# Designing a nanobody against a DinB family protein

The target was a DinB family protein from Cyclobacteriaceae: MNLQNKENWIEKMETLVEEQLETSTKIFQNLAEEALIFSDSGNWSITACLDHLNSYAAFYLPRIKKVLESSKSEKDTSSIRLSWIGSYFINMMKPVENGKKFKAIKKHYPNVQNAAPYQIVAEFIDYLEEIQEILLKARGKDLNKGSISSSISSLVLLRPCDAIEFLLVHNQRHVIQAKYQLKAYQDLHPKKKEN

The starting nanobody, numbered sequentially along its chain, was: QVQLVESGGGSVQAGGSLRLSCAASGSISSIATVGWFRQAPGKEREGVAALFTIFGPTYYADSVKGRFTVSLDNAKNTVYLQMNSLKPEDTALYYCAAAVKSNIDPFDPSDYDYWGQGTQVTVSA

Computed backbone of the complex, before any changes:
Amino acid sequence: MNLQNKENWIEKMETLVEEQLETSTKIFQNLAEEALIFSDSGNWSITACLDHLNSYAAFYLPRIKKVLESSKSEKDTSSIRLSWIGSYFINMMKPVENGKKFKAIKKHYPNVQNAAPYQIVAEFIDYLEEIQEILLKARGKDLNKGSISSSISSLVLLRPCDAIEFLLVHNQRHVIQAKYQLKAYQDLHPKKKEN
Amino acid sequence: QVQLVESGGGSVQAGGSLRLSCAASGSISSIATVGWFRQAPGKEREGVAALFTIFGPTYYADSVKGRFTVSLDNAKNTVYLQMNSLKPEDTALYYCAAAVKSNIDPFDPSDYDYWGQGTQVTVSA
């Protein structure tokens, strides 16, 4: 059902993380603190979006790495086969115009009162670089084997490929959300066009 | 351990309906997937329908899609297979199966940990 060429899949994941890293380093890292914490009409700020994503990375990256380190599988498969449940969650997270809005669970609800906004951006960048390192090593591993418990329920298990793609697609959803908050801020605080 | 008991099988004429039940007992809080399989005489066991107990996505074999519906009653720890518009080709021994993992192929029997004894469905022309 969800069969893909492994090298093509890895290149897609690398492209996602590179785009997220470029946005974070060239845009978010360079914003004034006021823009990073701006929140209107109950929408999450850029900082809240990234803190939410950091909590996902903090949960999933150690678990992904552990499964891949313990893998003895030959890397002779040339395909990625997302599990049926993994594909279901990935599709739910895709950034679509009429995408269903899901309430964040308590474990991943953003908590921005105790952290500086620039520290949250730096943490996100660090996690993205960690994902890049995982993807470099992934070429030598069987990504279809192994089980990672989801943060939502221990009954929901993901393959390494499920978890990696879920994390990056979920990242993209909230990076796009953060960009919309930046635009809302800019519309309220117009800049001169000399630059 | 998990025990699965199927019921609701029987004989019916083509075009008729049956509802199979799979009652689960034991350590059922660990079950992530429930599947229905069938095996006709001389045939290999084949997947029919499956349900993930969390969030509830369902899957169907092409041969039964639109005619069969799988559902879960959490209060009764029971999974149902509603079989409508039955055909003689649906005649088989039907098995309920359960898996602790959700990252499986729901139609691969080797991915399931627990099995019931089966209930016979016979559809006459």

Every structure and effect described here was computed rather than measured, by comparing predicted interfaces.

## Around the target's Trp84 and Leu157

The first mutant, F107W, was predicted to impair binding. In the starting nanobody, Phe107 of CDR3 lay against the target's Trp84. Tryptophan is also aromatic, but its larger ring system may not have fitted there. The mutant could not be placed with confidence, so the start remained the running best.

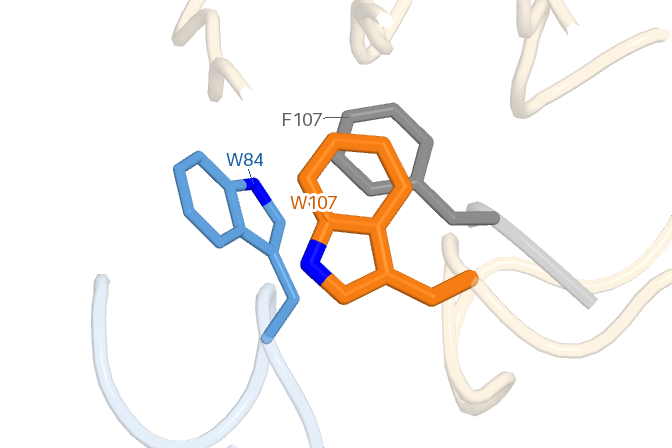
F107W beside target Trp84, with old side chains in gray, new ones in orange and target residues in blue. Only one of the repeated predictions is pictured each time, with dashes for its possible hydrogen bonds; the description keeps to bonds found in a majority of the models.

The modelled interaction also got weaker with I54L, K101R, S102T and P106V. Binder Ile54 had rested on target Leu155 and Val156, Lys101 on Leu157, and Pro106 on Trp84, while Ser102 hydrogen-bonded to the backbone of Leu155 and Leu157. These fairly conservative mutations thus reshaped four contacts at once, and no reliable pose emerged to show which mattered.

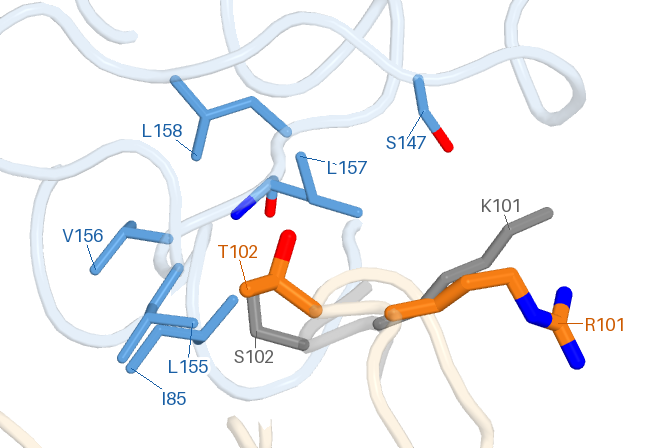
S102T and K101R laid onto the earlier pose, near target Leu155, Val156 and Leu157.

Together, Y59H, N103K and D105S were predicted to be damaging. Binder Tyr59 had leaned on target Trp84 and hydrogen-bonded to its backbone. Asn103 had bonded to target Ser147 and Arg159 and touched Leu157, whereas Asp105 only grazed the surface. Adding a positive charge and removing a negative one near Arg159 may have been unfavorable, but the mutant's placement was too uncertain to tell.

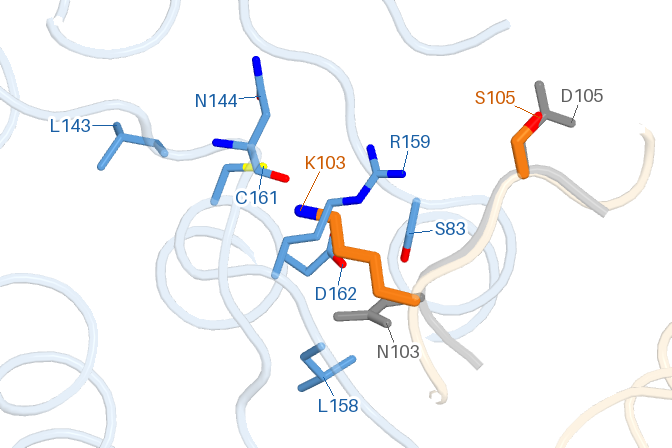
N103K and D105S laid onto the earlier pose, near target Ser83, Leu158 and Arg159.

The combination of F52L, V100R and N103P was predicted to improve binding, and it became the running best. The nanobody shifted on the target. Leu52 kept the phenylalanine's contact with target Ile85 and added Val156, a natural match of aliphatic side chains. Pro103 gave up the asparagine's contacts and made a backbone hydrogen bond to target Trp84, while Arg100, like the valine, only brushed Leu155.

Elsewhere, binder Thr33 and Ala50 met target Trp84, and Lys101 reached Leu155. Binder Ile54 lost both its partners, and Tyr59 lost its bond to Trp84. The gain may have come from this whole rearrangement, so no single mutation could take the credit.

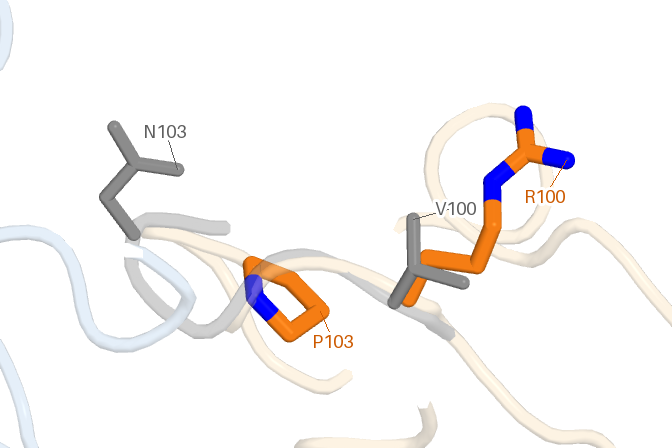
N103P and V100R, with the old binder laid onto the new pose and no target residue close enough to draw.

## CDR3 and the target loops near Arg159

Adding L51T, P57N, P103T and I104L was predicted to impair binding. Binder position 51 still hardly reached target Trp84, and Asn57 met Tyr88 as the proline had. Thr103 added a hydrogen bond to Trp84, and Leu104 extended the isoleucine's contacts with target Ser83 and Arg159 to Leu157 and Leu158. These richer contacts did not explain the result. Replacing two prolines may have loosened the loops.

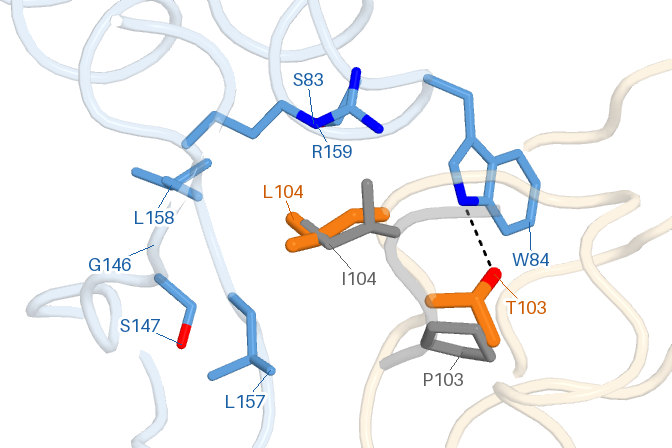
I104L and P103T among target Ser83, Trp84, Leu157, Leu158 and Arg159.

With I104H alone, the modelled interaction got stronger. Histidine kept the contacts with target Ser83 and Arg159, spread onto Ser147, Leu157 and Leu158, and hydrogen-bonded to Ser147 and the backbone of Gly146. This site mixes hydrocarbon with polar groups, and an imidazole ring can probably serve both, as isoleucine cannot. His104 was carried forward.

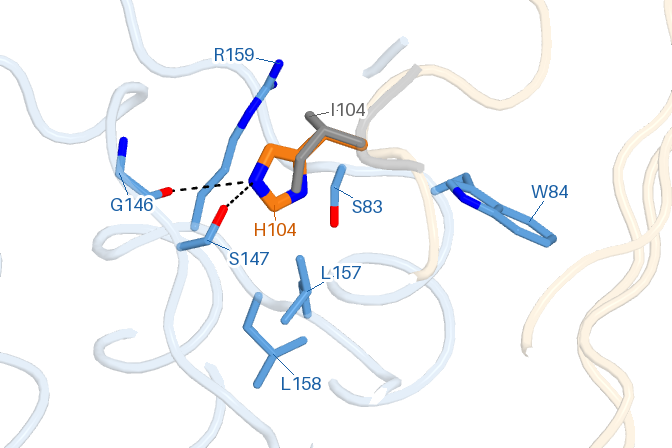
I104H among target Ser83, Gly146, Ser147, Leu157, Leu158 and Arg159.

## CDR1 and the hydrophobic surface

The mutant carrying S29D, T33V, V34M and F55M was predicted to be advantageous and became the running best. Binder positions 29 and 34 had no lasting target contact before or after. Val33 stayed against target Trp84, with a methyl replacing threonine's hydroxyl, which plausibly suited the aromatic neighbor. Met55 kept target Phe89 and Ile152 but let go of Tyr88, and binder Ile54 regained Val156. Subtler hydrophobic packing may have helped, though the four effects could not be separated.

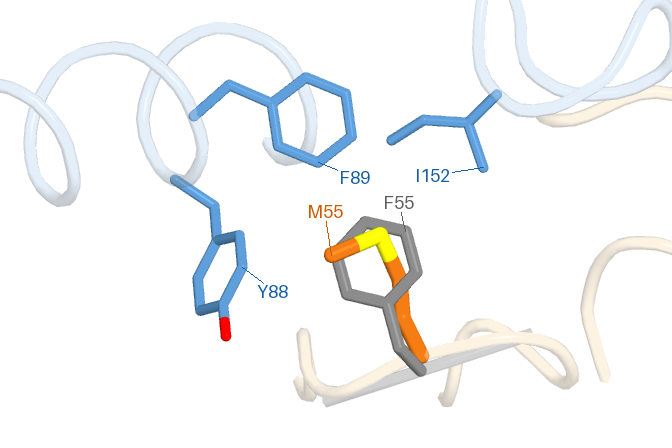
F55M beside target Tyr88, Phe89 and Ile152.

A32Y, by itself, was predicted to impair binding severely. Binder Ala32 had sat against target Leu155 with only a methyl group. The likeliest reading was that a tyrosine ring had no room there, although the model offered no trustworthy pose to confirm a clash.

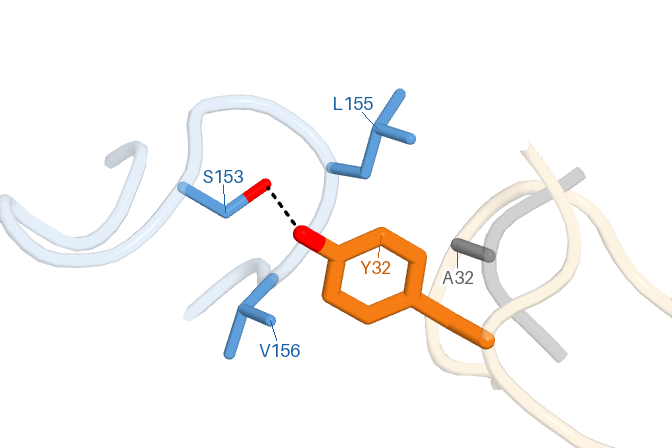
A32Y near target Ser153, Leu155 and Val156.

## Where CDR2 and CDR3 meet the target

The modelled interaction got much weaker with I54W, G56W, P103V and H104W. Binder Ile54 had touched target Val156, Gly56 had skimmed Tyr88, and Pro103 had bonded to Trp84 through its backbone. Three tryptophans added considerable bulk, and one displaced the histidine that bonded to target Gly146 and Ser147. Crowding was a plausible cause, but the mutant's position was unresolved.

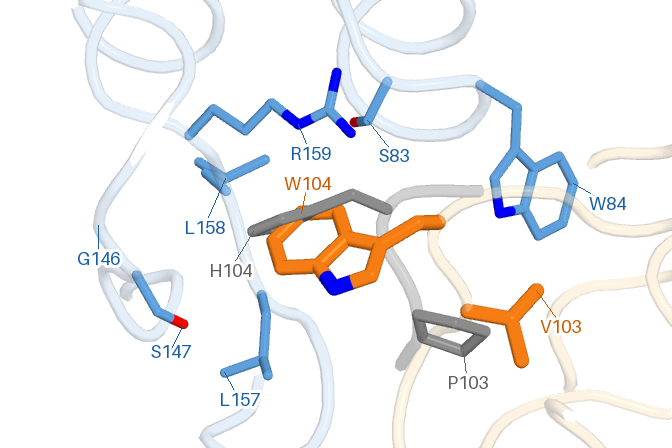
H104W and P103V near target Trp84, Gly146, Ser147 and Arg159.

L51I was predicted to be tolerated, with essentially no change. Either isomer made only glancing contact with target Trp84, so moving the branch point probably altered little at the interface. The running best kept Leu51.

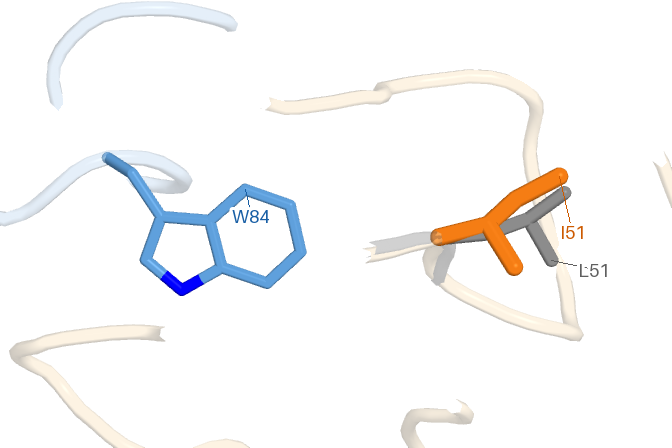
L51I near target Trp84.

P57R, S102F, H104A and D105Y together were predicted to be highly damaging. Binder Pro57 had lain against target Trp84 and Tyr88, and Asp105 against Met1. Ser102 had hydrogen-bonded to the backbone of target Leu155 and Leu157. Phenylalanine lacks its hydroxyl and needs far more space, while alanine cannot make the side-chain bonds of His104. Either loss could have contributed, but no dependable pose was found.

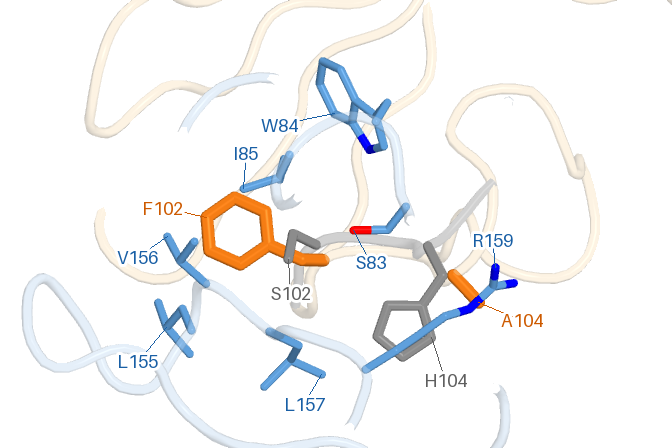
H104A and S102F laid onto the earlier pose, near target Trp84, Leu155, Leu157 and Arg159.

With I28T, L51I and T53R, the modelled interaction stayed about the same. Binder positions 28 and 53 made no persistent target contact in either form, and position 51 remained marginal, which probably explained the indifference. Binder Ile54 slipped off target Val156 at no evident net cost. The running best was unchanged.

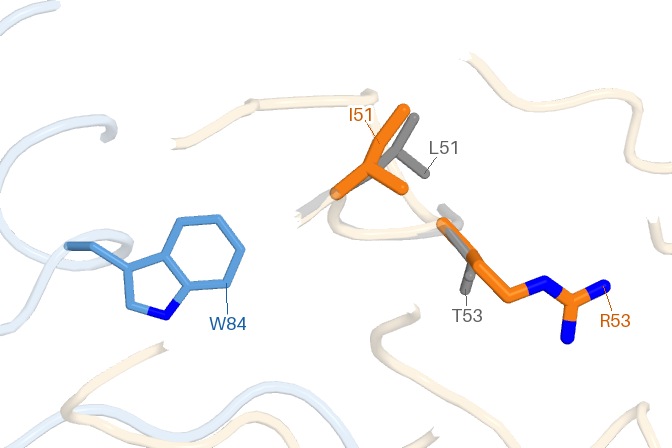
L51I and T53R, with target Trp84.

## The target helix around Tyr88 and the adjacent loop

T53R, this time with G56E and P57W, was predicted to improve binding. Binder Arg53 again had no stable partner, and Glu56 lost the glycine's faint contact with target Tyr88. Where proline had met target Trp84 and Tyr88, Trp57 covered Ile85, Tyr88, Phe89 and Met92. Binder Thr58 gained a backbone hydrogen bond to Tyr88, while Met55 left Phe89.

A broad indole suits such a hydrophobic helical face, making Trp57 a plausible contributor, though it was never tested alone. All three mutations entered the running best.

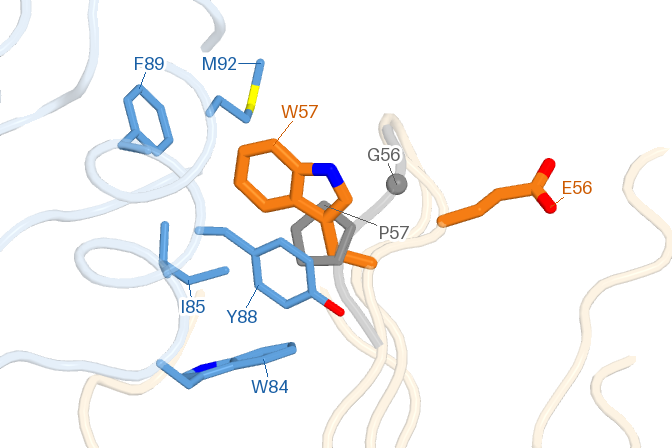
P57W and G56E beside target Trp84, Ile85, Tyr88, Phe89 and Met92.

R100P, S102D and P106N were predicted to impair binding greatly. Binder Arg100 had been only just in touch with target Leu155, but Pro106 had rested on Trp84, and Ser102 had bonded to the backbone of Leu155 and Leu157. Aspartate would put a charge beside those leucines, and removing one proline while introducing another could have reshaped CDR3. Without a convincing pose, both ideas remained conjecture.

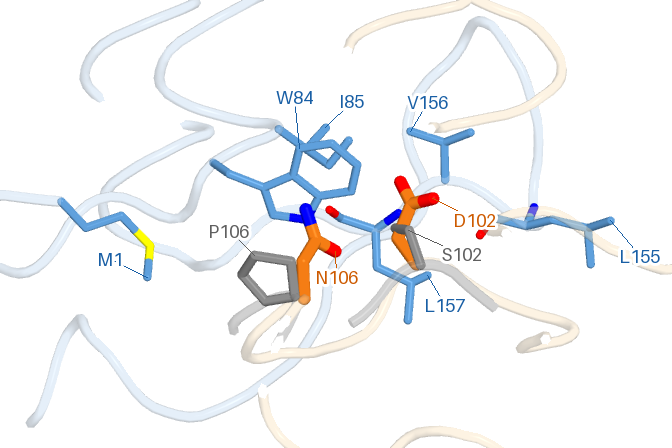
S102D and P106N laid onto the earlier pose, near target Trp84, Leu155 and Leu157.

The modelled interaction also got far weaker when S102D came with L51K and I54S. Binder Leu51 had been peripheral, but Ile54 had been nestled against target Ile152 and Val156, which a small polar serine would cover poorly. Again the binder could not be positioned reliably. Every mutant that replaced Ser102 had fared worse, suggesting that the serine mattered, although each carried other mutations too.

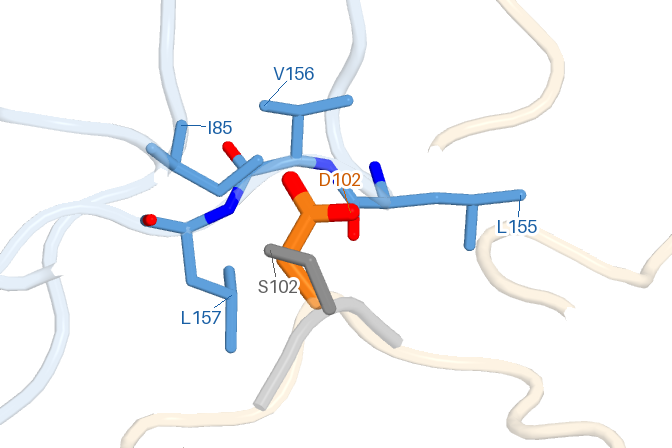
S102D laid onto the earlier pose, near target Ile85, Leu155, Val156 and Leu157.

L51Y, L52R, W57F and P103R were predicted to be very damaging. Arginines replaced binder Leu52, which had lain on target Ile85 and Val156, and Pro103, which had bonded to Trp84. Phenylalanine offered the target helix a smaller ring than Trp57, and tyrosine added bulk at the marginal position 51. Charge on a hydrophobic surface may have been costly, but the uncertain pose left the cause open.

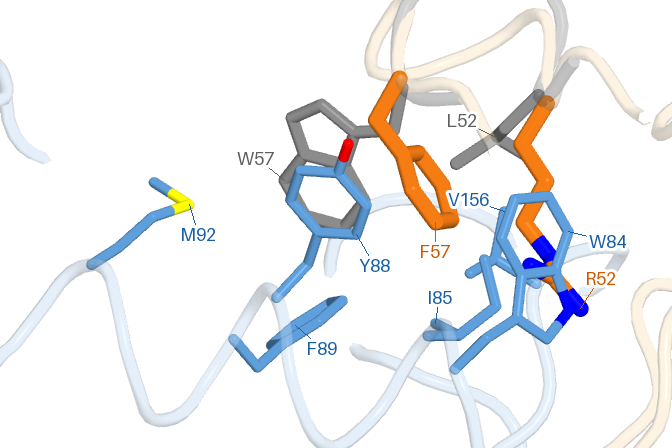
W57F and L52R laid onto the earlier pose, near target Ile85, Tyr88, Phe89, Met92 and Val156.

## What this target wants from a binder

The best design overall carried S29D, T33V, V34M, F52L, T53R, F55M, G56E, P57W, V100R, N103P and I104H. It had a confidently modelled interface and was predicted to bind far better than the start.

Its sequence was: QVQLVESGGGSVQAGGSLRLSCAASGSIDSIAVMGWFRQAPGKEREGVAALLRIMEWTYYADSVKGRFTVSLDNAKNTVYLQMNSLKPEDTALYYCAAARKSPHDPFDPSDYDYWGQGTQVTVSA

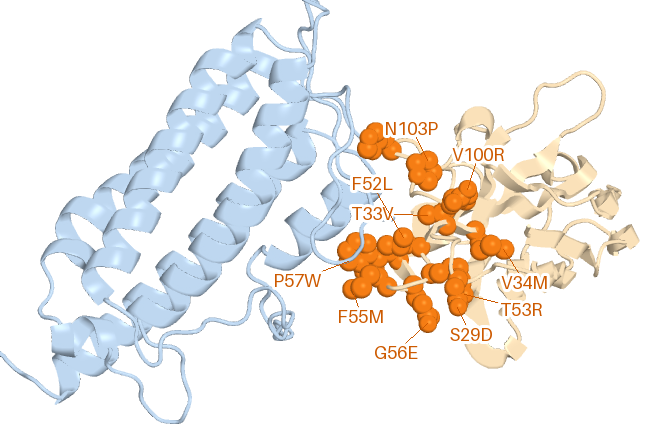
The final complex, with the target in pale blue, the binder in pale orange and side chains that differ from the start as orange spheres.

The predictions favored hydrophobic cover for the target's helical face and nearby loop. Binder Val33, Tyr59 and Pro106 met target Trp84, and the large aromatic Trp57 spanned Ile85, Tyr88, Phe89 and Met92. The aliphatic side chains of binder Leu52, Ile54 and Met55 together covered target Ile85, Ile152 and Val156, and the long Lys101 lay along Leu155 and Leu157.

They also favored well-placed hydrogen bonds: a small serine at binder position 102 for the backbone of target Leu155 and Leu157, the backbones of binder Thr58 and Pro103 for Tyr88 and Trp84, and histidine at 104 for Gly146 and Ser147.

The clearest evidence came from single mutations, which favored histidine over isoleucine at 104, a small residue at 32, and phenylalanine over tryptophan at 107 in the starting pose. Combined mutations argued more tentatively against charge at 52, 102 and 103, against bulk at 102, and against replacing Pro106.